A minibinder against an Anaerotignum lactatifermentans sensor histidine kinase

The target was a sensor histidine kinase from Anaerotignum lactatifermentans, possibly a single domain of it, with the sequence: MESLLSFARLSPTEIGEAELKASVQMILQLQMPLFHHKQITVEFNCTEPVWVCCTQEGLKKIFINLFTNAMDAMEAVKDRQKKIRISVMLTENFAVVEVEDNGKGMKAEEKERIFNPFYTTKSTGTGLGLYLVYQQLEEVGGSIQVYSEEGQGTLFRVMLPLKKVWGNDNV

The starting design was a 77-residue minibinder with the sequence: MPDVFLNVGDVGFYIPGEDFPDPRLRRELVRAARGAPSLDDPRLRRLLRRAARLYGEEPPFVLSVDPEEFRRVLAAP

This is the structural model for those sequences.
């Protein structure tokens, strides 16, 4: 029996598109008051404009939640400059976006649960932000991975499908 | 070069990377901003004045201050 329990996925024409470099630049500028308030520095490495199969609203949902997670992870850090680094690399079919913080990091048990719905109801009222990122990425055919060790910060790797140019008839 | 967001005293300073029109001025601004304890730093102020003369009302960077405070910083001796 082939189950219909798999996640719903948008068709290629329903997914929409956005230019990743400009979208992240705009999101970073919107977040400036929070970065300043929390004394966080940011670096964003993206050399060229890149079109991805995700709307600008979808990119906001992804990156605002990742930045919020990074800021929360650095909240208690006192012994170093709080920093977020964002880097974009391209593969044949994906833009690979890495969001790294130098915060508290995570234990192995936490990493196994951070993308699950309802994994914790700690003091954060926003408890499901990473689950929403996971859902958004599933809808567009992307993915997210986490790399973290306690005391050493966290790196989230997001894969966004590239918008293929040659599929256009404007030869 | 990366876009950078830096804190200069109590002011946030966003400097684009490759979208900044003058890469030499950009390099000097980033270097000065990283070393400056505030916007009152003489080297940073001179570079901000130079950018204001070159770009007027559309500077290629963003500061987290209101425009009146920024004009006051540029006008100070």
């Amino acid at each position: 029996m082939e189950s219909l329990l798999s996640f719903a996925r948008l068709s290629p024409t329903e997914i929409g598109e956005a230019e990743l470099k400009a979208s992240v630049q705009m999101i970073l500028q919107l977040q400036m008051p929070l970065f300043h308030h929390k004394q966080i520095t940011v670096e964003f490495n993206c050399t060229e404009p890149v079109w991805v199969c995700c709307t600008q609203e979808g990119l906001k949902k992804i990156f605002i939640n990742l930045f919020t997670n990074a800021m929360d992870a650095m909240e208690a850090v006192k012994d170093r400059q709080k920093k977020i680094r964002i880097s974009v690399m391209l593969t044949e079919n994906f833009a690979v976006v890495e969001v790294e913080d130098n915060g508290k990091g995570m234990k192995a048990e936490e990493k196994e649960r951070i993308f699950n719905p309802f994994y914790t109801t700690k003091s954060t009222g926003t408890g499901l932000g990473l689950y929403l990122v996971y859902q958004q990425l599933e809808e567009v055919g992307g993915s997210i991975q986490v790399y973290s060790e306690e005391g050493q910060g966290t790196l989230f790797r997001v894969m966004l499908p590239l918008k293929k140019v040659w599929g256009n008839d404007n030869v | 070069m990366p876009d950078v967001f830096l804190n200069v005293g109590d002011v946030g300073f966003y400097i684009p990377g490759e979208d900044f029109p003058d890469p030499r001025l950009r390099r000097e601004l980033v270097r000065a901003a990283r070393g400056a304890p505030s916007l009152d730093d003489p080297r940073l102020r001179r570079l901000l004045r130079r950018a204001a003369r070159l770009y007027g009302e559309e500077p290629p960077f963003v500061l987290s201050v209101d425009p009146e405070e920024f004009r006051r910083v540029l006008a100070a001796p």

The site comprised a helical face of the target, from Lys21 to His36, a short loop, and a strand from Thr41 to Asn45. All structures and effects on binding were computed rather than measured.

In the starting model, the binder's first strand paired with the target strand through backbone hydrogen bonds from Asp3 to target Phe44 and from Phe5 to target Val42. Phe5 also lay against target Met32, Phe35 and His36, while binder Asn7 and the backbone of Asp10 hydrogen-bonded to that histidine. Binder Tyr14 and Val62 rested on the helix, and Arg34 formed a salt bridge with target Glu43. Each mutant of the binder was made from, and compared with, the best design so far, termed the baseline.

The Val11Ala mutant was predicted to be a stronger binder than the starting design. In the binder's second strand, valine and alanine alike only grazed target His36, so the contacts did not explain the gain. The smaller side chain may have fitted more easily beside the histidine. Ala11 was carried forward.

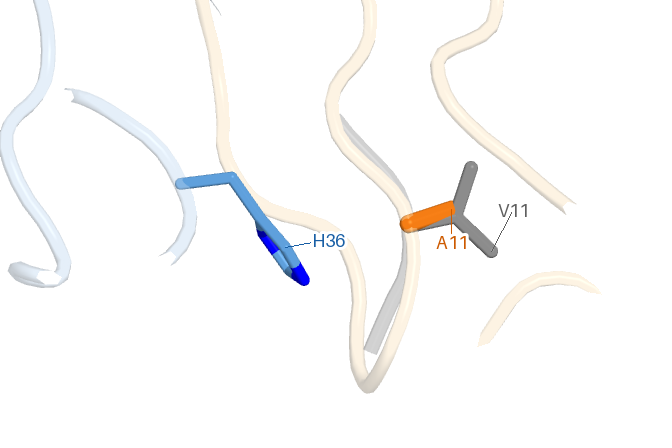
Val11Ala beside target His36, with the old side chain in gray, the new one in orange and the target residue in blue. Each close-up shows one of several predicted models, with close polar atoms joined by dashes; the text goes by what most predictions agree on, which may be fewer bonds.

For Glu18Thr, the computed effect on binding was unfavorable. This loop glutamate had marginal contact with target Lys21 and Thr47, whereas threonine hydrogen-bonded to Lys21. The new bond may not have compensated for removing a negative charge near the lysine, and Glu18 was kept.

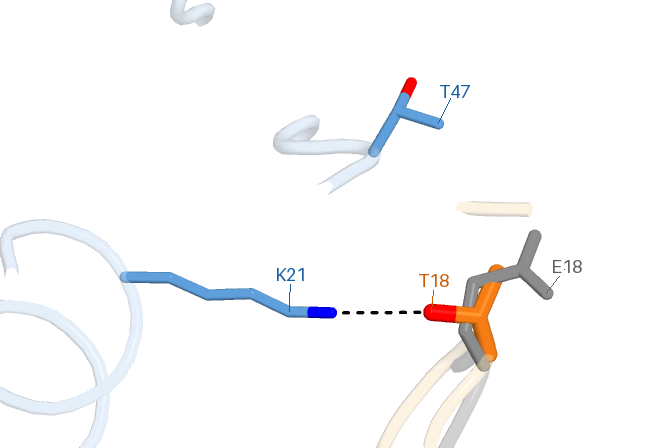
Glu18Thr with target Lys21 and Thr47.

Leu6Phe with Glu18Met left the design a far weaker binder in the prediction. Leu6, in the first strand, had brushed target Thr41, and Glu18 had brushed target Lys21 and Thr47, but the mutant could not be placed reliably. Either the added aromatic bulk or the lost charge could have contributed.

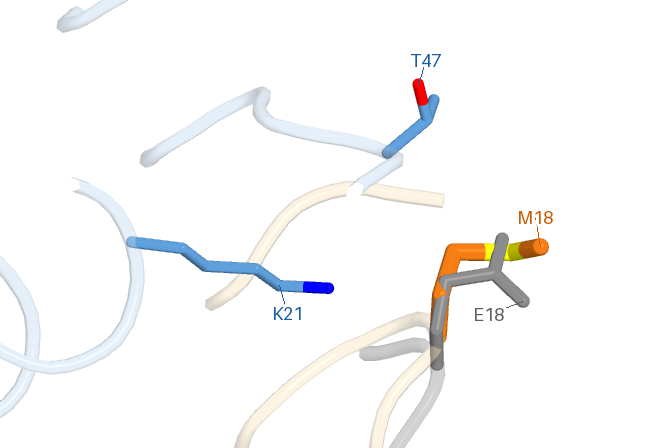
Glu18Met with target Lys21 and Thr47.

The mutant combining Glu18Ser, Glu57Asp and Val62Ile was predicted to bind far more weakly than the baseline. All three positions lay in loops, and only Val62, against target Met32, had made substantial contact. No dependable binding mode emerged to show which mutation was responsible.

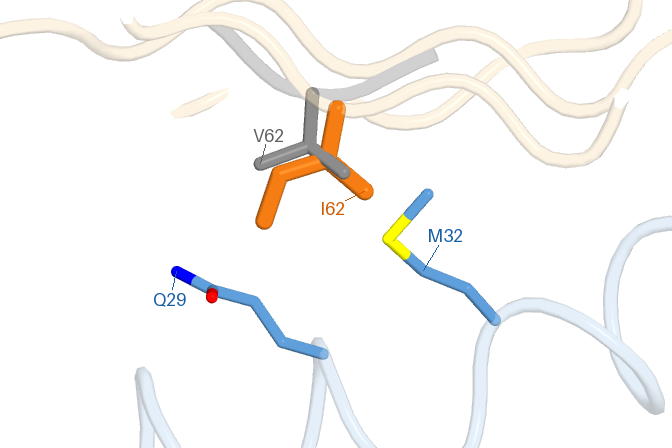
Val62Ile, superimposed on the earlier design's pose, with target Gln29 and Met32.

For Glu57Asp alone, the predicted verdict on binding was strongly unfavorable. Glu57 had no persistent contact with the target, yet shortening it by one methylene left the binder's placement uncertain. The contacts offered no explanation, although an effect on the binder's own fold was possible. This mutation could have sufficed for the preceding loss.

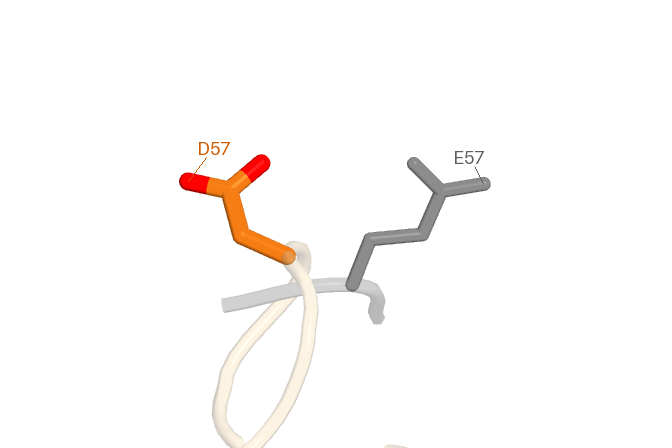
Glu57Asp, superimposed on the earlier design's pose, with no target residue near enough to draw.

Glu18Ser alone left the design with weaker predicted binding. The light contacts of Glu18 with target Lys21 and Thr47 gave way to an uncertain complex. As with threonine, the result suggested that the negative charge was useful in this baseline, which remained unchanged.

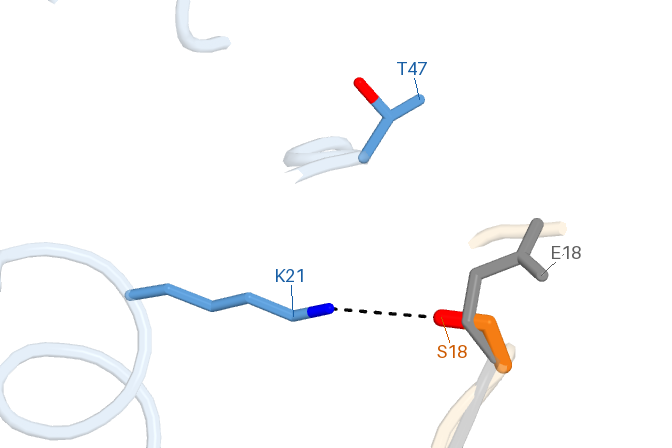
Glu18Ser with target Lys21 and Thr47.

The mutant carrying Leu6Pro, Tyr14Phe and Phe70Gln was modelled as a much weaker binder than the baseline, and its position on the target was unresolved. Proline could have distorted the first strand near target Thr41. Phenylalanine removed the hydroxyl from a second-strand residue that had covered target Leu28, Gln29 and Met32. Glutamine might have destabilized the third helix, where Phe70 had no lasting target contact. These effects could not be separated.

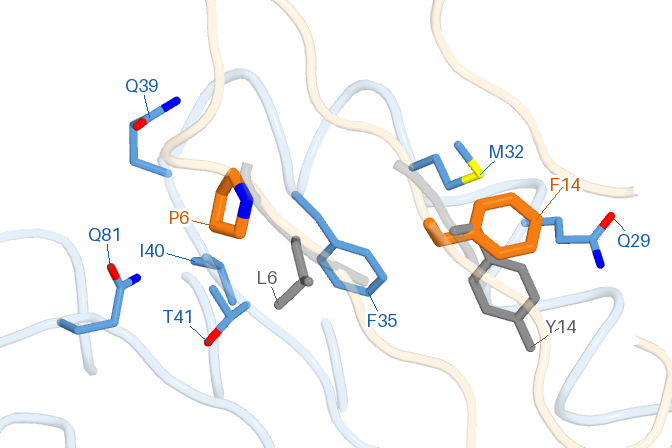
Tyr14Phe and Leu6Pro, superimposed on the earlier design's pose, with target Gln29, Met32, Phe35, Gln39, Ile40, Thr41 and Gln81.

For Val4Leu with Ser64Trp, the computed effect on binding was favorable. Val4, in the first strand, had only skimmed target Val42 and Glu43, whereas the longer leucine lay against Glu43, presumably along its aliphatic portion. Loop residue Ser64 had scarcely reached target Met32, whereas tryptophan covered Met32, Pro33 and His36. Either mutation could have helped by burying more nonpolar surface, and both entered the baseline.

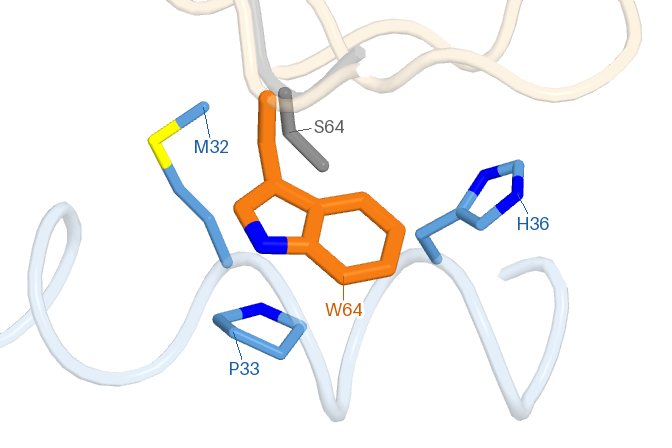
Ser64Trp with target Met32, Pro33 and His36.

Val62Ile left predicted binding about as good as before. Isoleucine kept valine's contact with target Met32 and also reached Gln29, but the extra contact brought no evident benefit, and Val62 was retained.

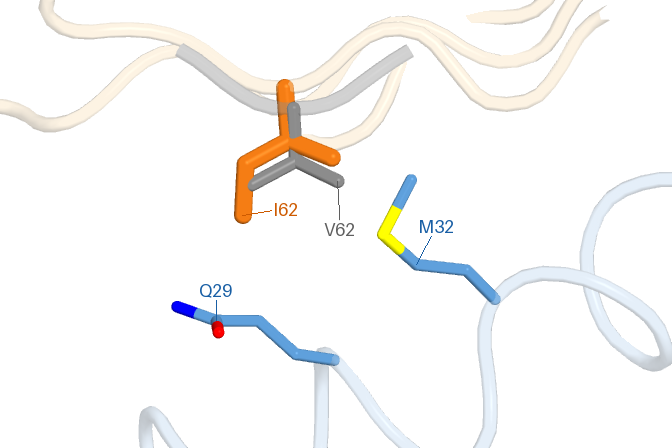
Val62Ile with target Gln29 and Met32.

The Leu4Gly mutant was expected to be a far weaker binder than the baseline. Glycine removed the side chain that had rested on target Glu43, and no reliable complex was obtained. Its flexibility may also have loosened the strand between binder Asp3 and Phe5, which paired with the target backbone.

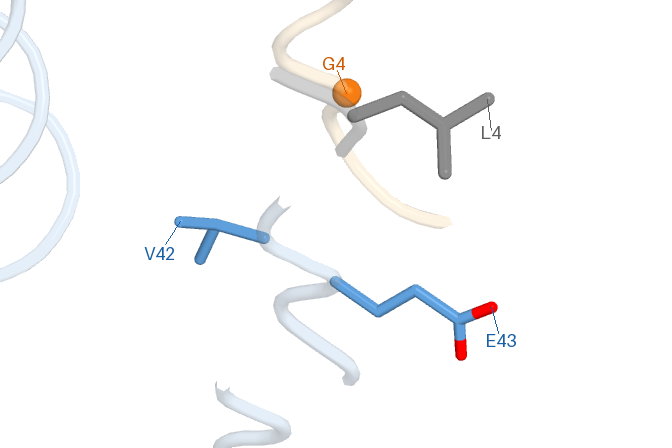
Leu4Gly, superimposed on the earlier design's pose, with target Val42 and Glu43.

For Ala36Ser, the predicted verdict on binding was favorable. Neither residue at this binder loop position held a contact with the target, but the interface shifted elsewhere. Binder Arg34 regained its salt bridge with target Glu43, and Leu63 and Val65 settled against target Gln29 and Met32, respectively. Binder Tyr14 lost contact with target Gln29, and binder Asp19 lost a salt bridge to Lys21 and a hydrogen bond to Gln25 on the target helix. The benefit therefore appeared indirect. Ser36 was carried forward.

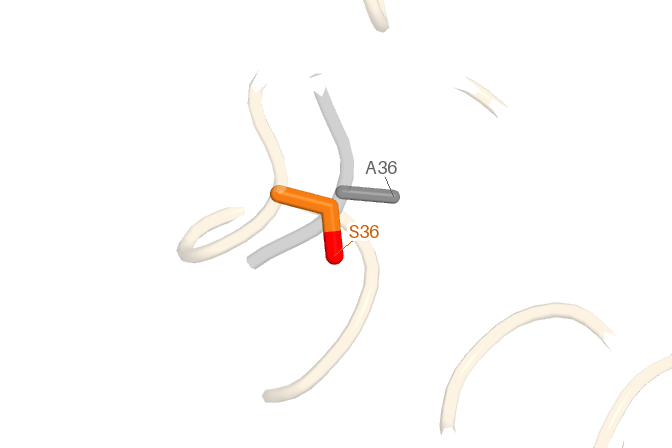
Ala36Ser, with no target residue near enough to draw.

Glu18Ser, Ser36Ala and Val62Ile together left the design a stronger predicted binder, and this mutant became the baseline. Ser18 lightly touched target Lys21, while binder positions 36 and 62 had no stable target contact before or after. Elsewhere, binder Pro2 met target Glu43, Tyr14 returned to target Gln29, and the Arg34 salt bridge was lost. No single mutation could be credited. Glu18 had already lost its target contacts in the preceding baseline, which may explain why a previously harmful serine was now accommodated.

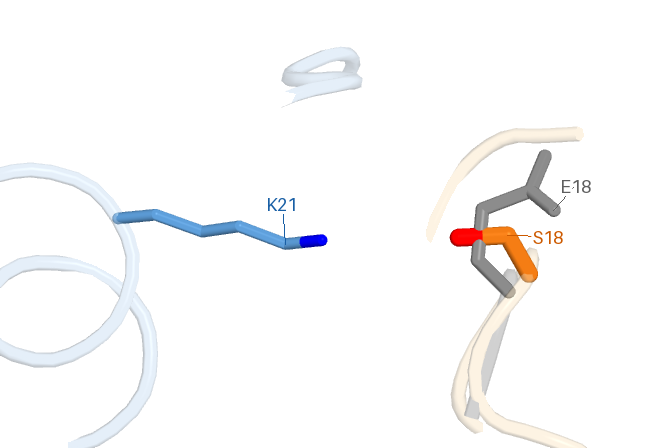
Glu18Ser with target Lys21.

The mutant with Asp3Ala, Leu4Ile and Phe5Thr was predicted to bind far more weakly than the baseline. Asp3 had hydrogen-bonded to target Gln25, Leu4 had lain on target Glu43, and Phe5 had nestled among target Met32, Phe35, His36 and Val42. The mutant had no well-defined placement. Loss of the carboxylate or the aromatic ring was a plausible cause, although this mutant isolated neither.

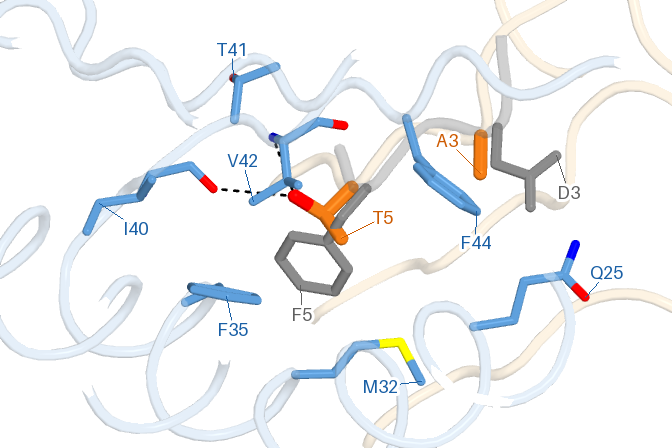
Phe5Thr and Asp3Ala with target Gln25, Met32, Phe35, Ile40, Thr41, Val42 and Phe44.

For the reversions Ala11Val, Ser18Glu and Trp64Ser, the computed effect on binding was strongly unfavorable. Binder residue 11 still grazed target His36, and residue 18 exchanged a faint contact with target Lys21 for one with Thr47. Trp64 had by then only brushed target Met32, and serine lost even that. Binder Pro2 also left target Glu43. These modest changes did not readily explain so large a loss.

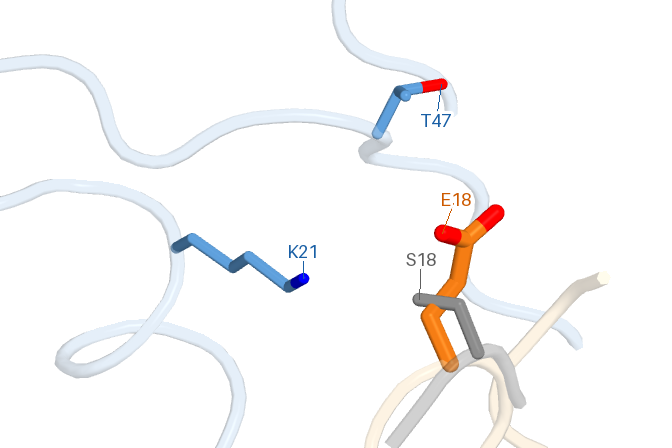
Ser18Glu with target Lys21 and Thr47.

Asp3Ser left the design with far weaker predicted binding. Aspartate had hydrogen-bonded to target Gln25 while lying against Phe44 and pairing with its backbone, whereas the mutant could not be positioned with confidence. Because serine retained the same backbone groups, the result pointed to the side chain, whose reach and charge probably suited Gln25 better than a short hydroxyl did.

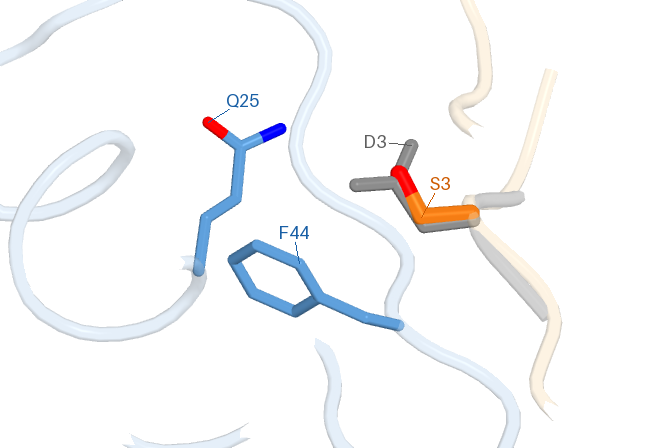
Asp3Ser with target Gln25 and Phe44.

The mutant combining Leu6Pro, Gly12Glu and Asp19Glu was modelled as a much weaker binder than the baseline, with no trustworthy binding mode. Leu6 had skimmed target Thr41, second-strand Gly12 had skimmed target His36, and loop residue Asp19 had no consistent target partner. Proline may have disrupted the first strand, or Glu12 may have crowded the target helix, but neither was tested alone.

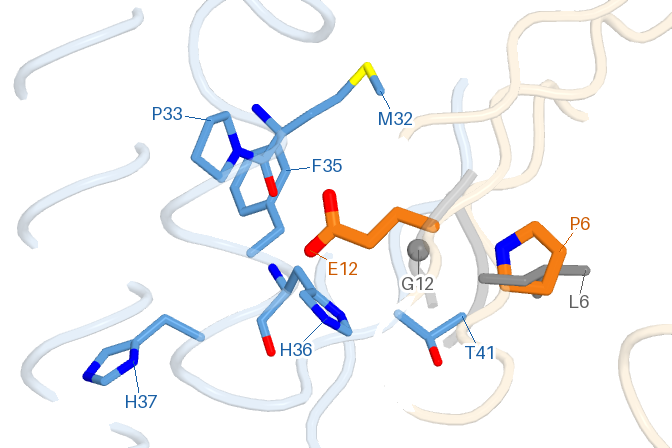
Gly12Glu and Leu6Pro, superimposed on the earlier design's pose, with target Met32, Pro33, Phe35, His36, His37 and Thr41.

For Leu4Asp, the predicted verdict on binding was strongly unfavorable. Leucine had rested against target Glu43, and the mutant yielded no reliable complex. Repulsion between the two carboxylates was plausible. Aspartate also forms strands poorly, a property shared with the glycine tried here.

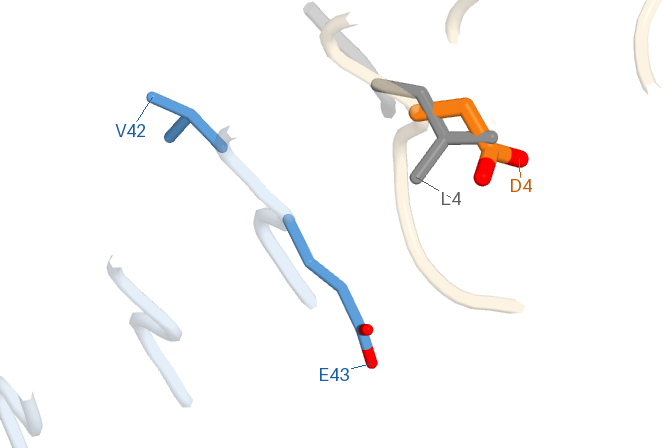
Leu4Asp, superimposed on the earlier design's pose, with target Val42 and Glu43.

The best design overall carried Val4Leu, Val11Ala, Glu18Ser, Val62Ile and Ser64Trp, and was predicted to bind far better than the starting design, through a confidently modelled interface. Its sequence was: MPDLFLNVGDAGFYIPGSDFPDPRLRRELVRAARGAPSLDDPRLRRLLRRAARLYGEEPPFILWVDPEEFRRVLAAP

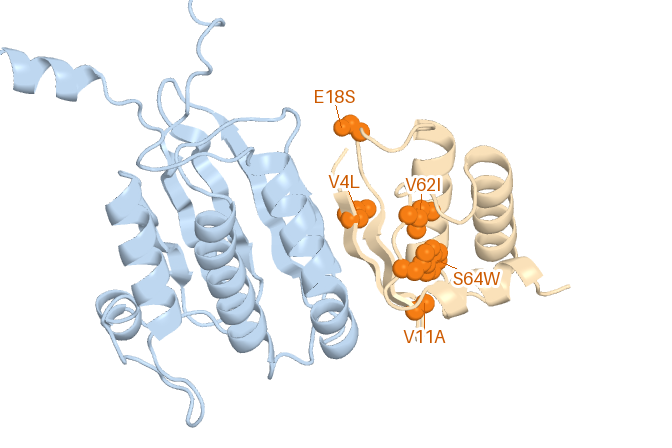
The final complex, with the target in pale blue, the binder in pale orange and the side chains that differ from the start as orange spheres.

Overall, the predictions favored a binder strand paired with target Val42 and Phe44. That strand carried aspartate at position 3 for target Gln25, leucine at 4 against target Glu43, an aromatic ring at 5 between the target's helix and strand, and a polar asparagine at 7 for target His36 and the Ile40 backbone. Binder Tyr14, Leu63 and Val65 supplied largely nonpolar cover around target Met32, with Pro2 and the Asp10 backbone completing the interface. Of these positions, only 3 and 4 were tested by single mutations. The predictions also favored alanine over valine at binder position 11, whereas Ser18, Ile62 and Trp64 were favored only in combinations. They argued against serine at 3, glycine or aspartate at 4, shortening Glu57 and, less conclusively, proline within the pairing strand.